# Mutating a minibinder against a Clostridium DUF5659 protein

The target is a DUF5659 domain-containing protein from Clostridium.

Target sequence: MILKEHISILSKNKITWLRINGIKEVDKKIIHKKDKNFVAYIYTATKELKDVLLEYKYNGNLQDFIRSFKEVNFEMSSYLIDKRERNI

Starting binder: MSEEEKAAKRLIEEMREEIPKKSKKMSKEQREHAMFLLGLMEFFLEQGDYRKLRRAAKELKEELSN

All structures and binding effects here are computed, and would need confirming by experiment.

## A56→G

A56, in the binder's third helix, rests against target I20. With glycine in its place, predicted binding is essentially unchanged, so the starting design remains the baseline. G56 only grazes I20, which suggests that the alanine methyl group contributes little.

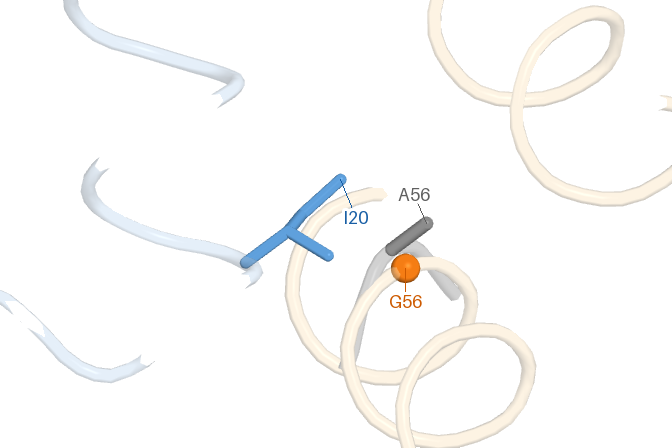
A56→G beside target I20, with the old side chain in gray, the new one in orange and target residues in blue. Here and below, any dashes link polar atoms that lie close in one sampled model; the text counts only contacts that most of the models share.

## L40→R

L40, in the binder's second helix, packs against target F65. Arginine here is predicted to diminish binding, and leucine stays. The mutant has no reliable modelled placement on the target. A charged side chain is probably a poor substitute in this hydrophobic contact.

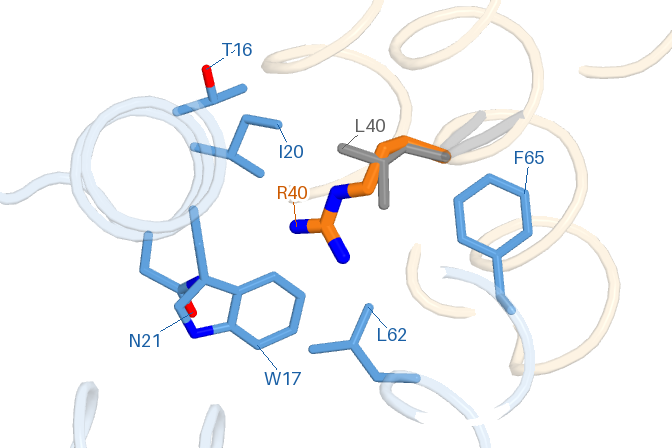
L40→R, overlaid on the baseline's pose, with target T16, W17, I20, N21, L62 and F65.

## M35→Q

Also in the second helix, binder M35 lies against target F69. The glutamine mutant scores above the baseline and replaces it. Q35 keeps the F69 contact, so the contacts alone do not explain the gain. Glutamine may preserve methionine's reach while offering a tip better suited to water.

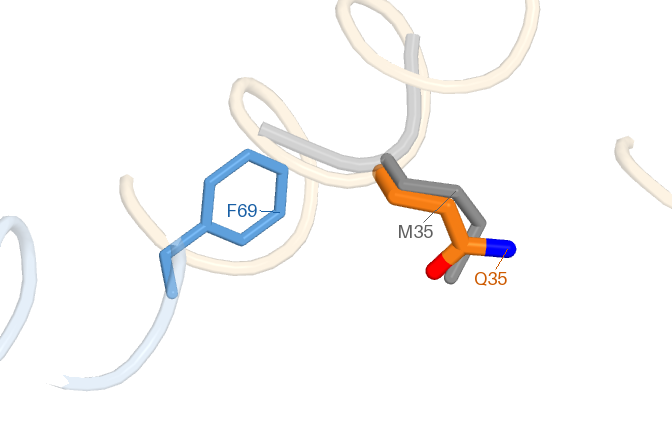
M35→Q with target F69.

## E32→F and F43→Y

Binder E32 only brushes target F69 and N73, while binder F43, farther along the second helix, packs against target N61 and L62. Together the mutations are computed to be strongly unfavorable, and neither is kept. The model finds no dependable binding arrangement. The new ring at 32 or the added hydroxyl at 43 could crowd the interface, but their effects cannot be separated.

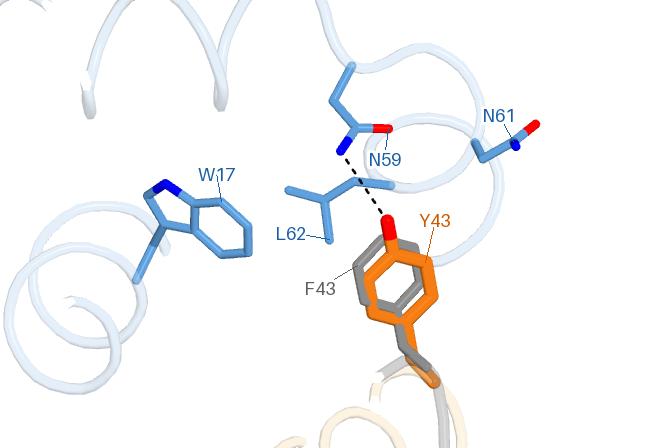
F43→Y with target W17, N59, N61 and L62.

## H33→Y

H33, in the binder's second helix, sits against target K12 and T16. Tyrosine is expected to hurt binding, so the baseline keeps histidine. The mutant's position on the target is uncertain, leaving no contacts to interpret. The larger ring may be hard to accommodate in this version of the binder.

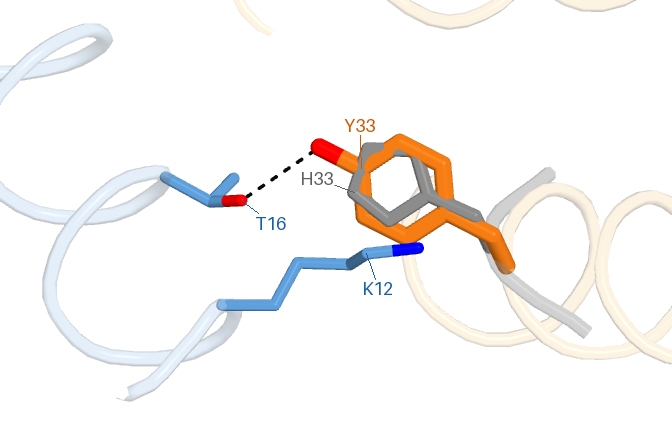
H33→Y with target K12 and T16.

## Q35→I

Binder Q35 leans on target F69. The isoleucine mutant underperforms in silico and is dropped, with no trustworthy model of its complex. Methionine and glutamine are both long and flexible, whereas isoleucine branches next to the backbone. Shape may therefore matter more here than hydrophobicity.

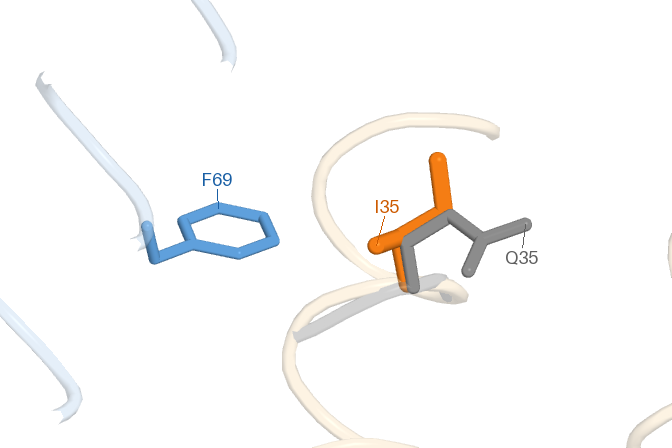
Q35→I, overlaid on the baseline's pose, with target F69.

## E32→T and R55→N

Binder E32 has only marginal contact with target F69 and N73. In the third helix, binder R55 packs against target I20 and hydrogen-bonds to its backbone. The pair of mutations is predicted to boost binding, and both enter the baseline.

T32 now packs against F69, while the shorter, neutral N55 retains both interactions with I20. Threonine's methyl group may suit the aromatic ring better than a carboxylate does, and asparagine may bond with less loss of flexibility than arginine. Neither can be credited alone.

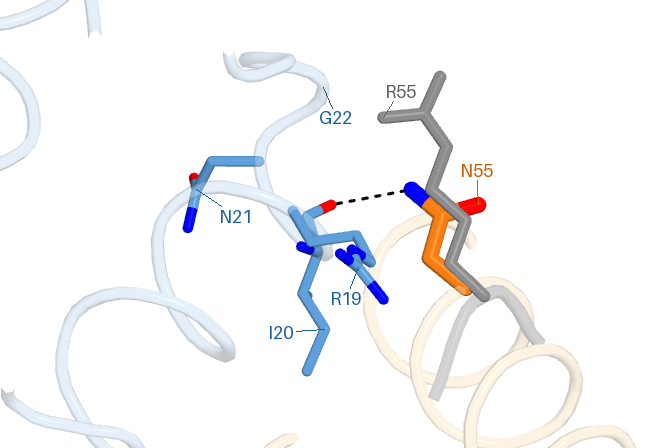
R55→N with target R19, I20, N21 and G22.

## H33→L

This mutation puts a purely aliphatic side chain where binder H33 meets target K12 and T16. The mutant scores far below the baseline and is discarded. No convincing complex emerges. Leucine has neither a flat ring nor a hydrogen-bonding group, either of which could matter beside these polar residues.

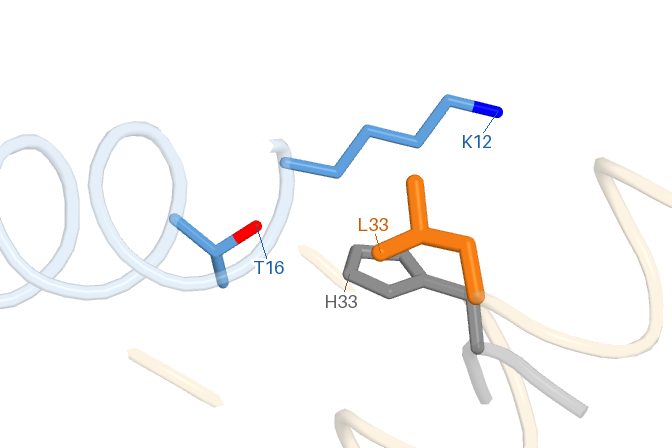
H33→L with target K12 and T16.

## F43→L

The ring of binder F43 contacts target N61 and L62. Leucine is expected to help binding, and the mutant becomes the baseline. L43 touches the same residues, so a smaller hydrophobic group may simply fit more comfortably. That would be consistent with the earlier F43→Y result, although that mutant also carried E32→F.

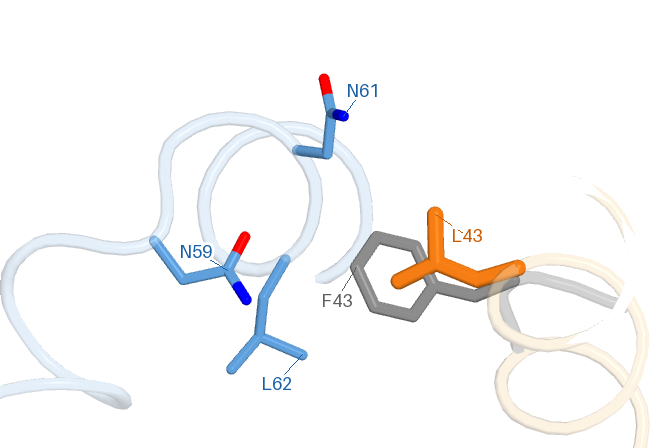
F43→L with target N59, N61 and L62.

## H33→Y with T32, N55 and L43 present

Binder H33 still lies against target K12 and T16. Tyrosine is again computed to be unfavorable and is not adopted. This time the model shows Y33 keeping both contacts and adding a hydrogen bond to T16. These contacts do not account for the decline, and they show that an extra hydrogen bond need not improve a design.

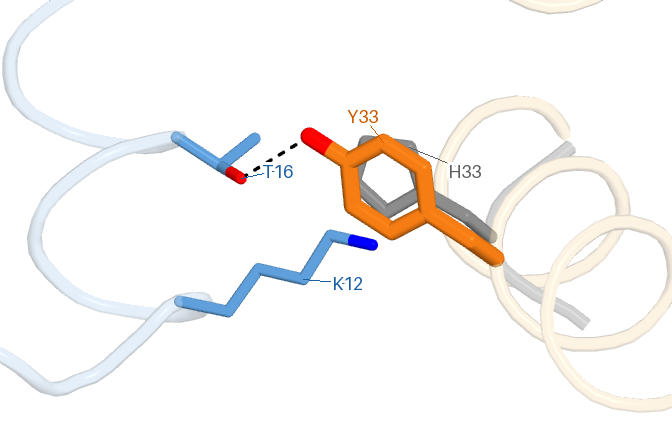
H33→Y with target K12 and T16.

## L40→A and A56→I

One mutation shrinks binder L40, which packs against target F65, and the other enlarges binder A56, which touches target I20. The combination is predicted to diminish binding sharply, leaving the baseline as it is. The mutant cannot be placed on the target with confidence. Alanine could leave a gap beside F65, isoleucine could clash with I20, or both.

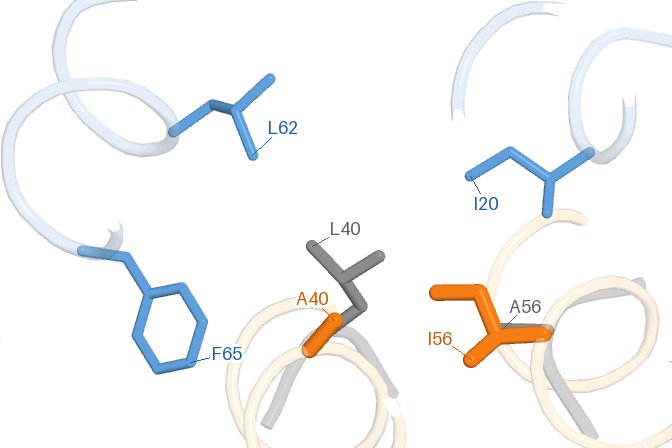
L40→A and A56→I with target I20, L62 and F65.

## K52→F

In the baseline, third-helix binder residue K52 runs along target W17, I20 and N21 and hydrogen-bonds to N21. Phenylalanine scores below lysine, which is retained. F52 touches only I20. A rigid ring probably cannot follow this surface as a flexible chain does, and it has no donor for the hydrogen bond.

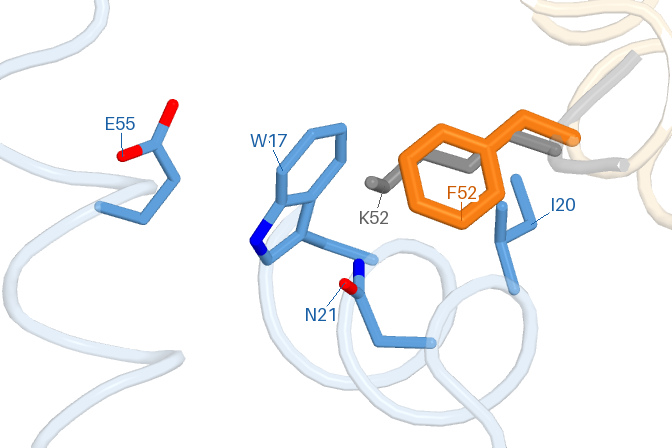
K52→F with target W17, I20, N21 and E55.

## H33→Y and E59→Q

Binder H33 contacts target K12 and T16, while binder E59, in the third helix, packs against target R19 and forms a salt bridge with it. The double mutant comes out about level with the baseline in silico and is not carried forward.

Y33 keeps histidine's contacts and hydrogen-bonds to T16. Q59 stays against R19 without the salt bridge, and binder F36 loses contact with target N13. Since H33→Y alone scores below this baseline, glutamine appears to offset its cost, suggesting that the salt bridge is dispensable.

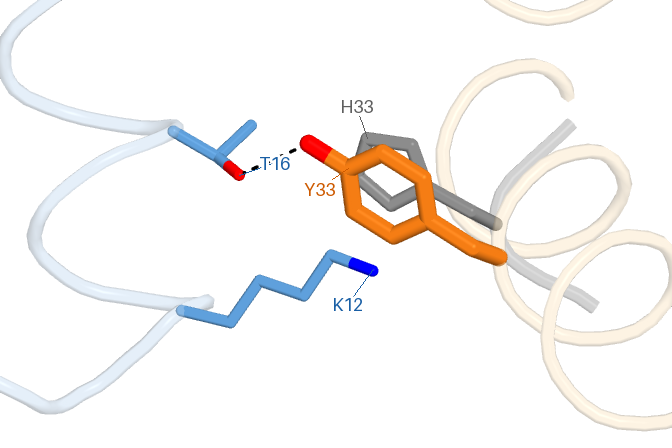
H33→Y with target K12 and T16, in the mutant that also carries E59→Q.

## H33→Y, E59→M and N66→Q

Binder H33 and E59 start with the same contacts, to target K12 and T16 and to target R19 respectively. N66, at the binder's C-terminus, has no lasting target contact. The triple mutant outperforms the baseline in silico, and all three mutations are adopted.

Y33 again packs against K12 and T16 and hydrogen-bonds to T16, and binder F36 again loses target N13. M59 gives up the salt bridge but packs against T16 as well as R19, while Q66 remains off the interface. Methionine's nonpolar chain plausibly complements the methyl group of T16 and the aliphatic stem of R19. It may also make tyrosine worthwhile, although no mutant isolates its effect.

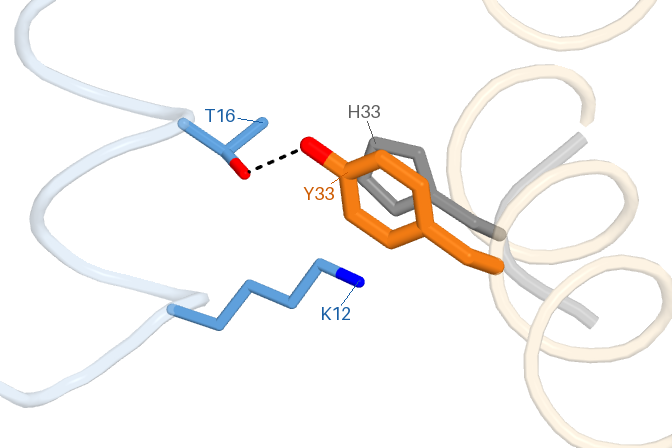
H33→Y with target K12 and T16, in the mutant that also carries E59→M and N66→Q.

## E4→D and R16→K

Binder E4 and R16 lie in the first helix, and neither touches the target consistently. These mutations make no appreciable difference to predicted binding and are left out. Both preserve charge and stay off the interface, which probably explains their neutrality.

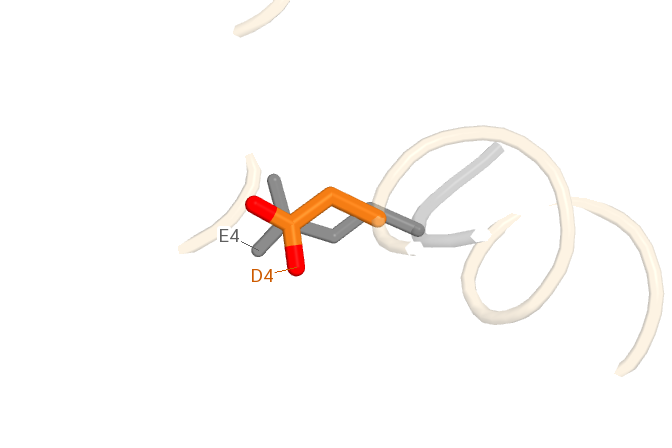
E4→D, with no target residue near enough to be drawn.

## A8→G, K21→R and K61→E

Binder A8 and K21, in the first helix, and K61, in the third, also lack stable target contacts. The mutant scores about the same as the baseline, which stands. None of the new residues engages the target, likely explaining why even a charge reversal is tolerated.

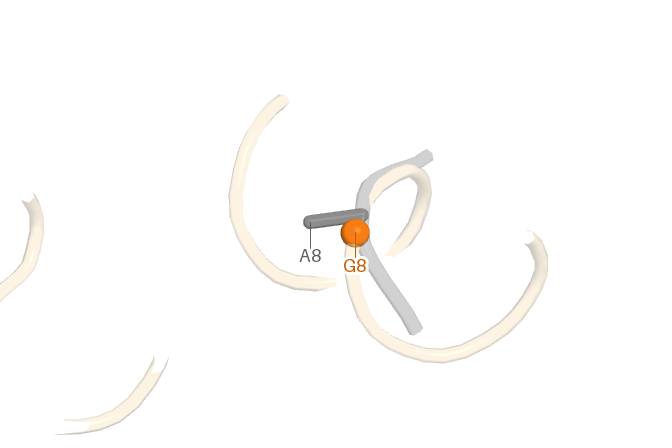
A8→G, with no target residue near enough to be drawn.

## The resulting design

The best design carries E32→T, H33→Y, M35→Q, F43→L, R55→N, E59→M and N66→Q. It scores far above the starting binder, and its interface is predicted with confidence.

Final binder: MSEEEKAAKRLIEEMREEIPKKSKKMSKEQRTYAQFLLGLMELFLEQGDYRKLRNAAKMLKEELSQ

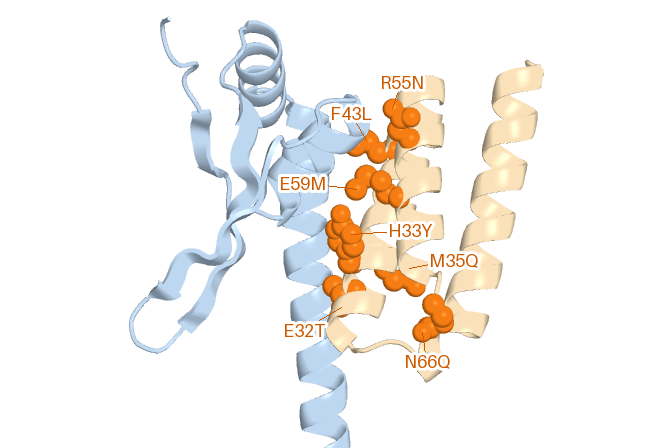
The final complex, with the target in pale blue, the binder in pale orange and side chains that differ from the start as orange spheres.

## What the predictions favor

The binder's second and third helices carry the interface, covering a helical target surface with a largely hydrophobic center. Binder F36 meets target F65, I66 and F69, and binder F44 meets target W17 and I20, though neither was mutated. The predictions favor leucine at binder position 40, against target F65, and at 43, against target N61 and L62. Beside target F69, they favor flexible glutamine at binder position 35 and accommodate compact threonine at 32.

Around target I20, the preferred binder has a small residue at 56, asparagine at 55 to bond with the target backbone, and a long, flexible lysine at 52. That lysine also reaches target W17, although its hydrogen bond to target N21 is absent from the final model. Near target K12, T16 and R19, binder Y33 is favored only in combination, with M59 as its likely partner.

The predictions argue against arginine at binder position 40, isoleucine at 35, phenylalanine at 52, and leucine or an unaccompanied tyrosine mutation at 33. They also strongly disfavor the pairs E32→F with F43→Y and L40→A with A56→I. Overall, this target appears to reward a close fit more than added bulk or extra polar bonds.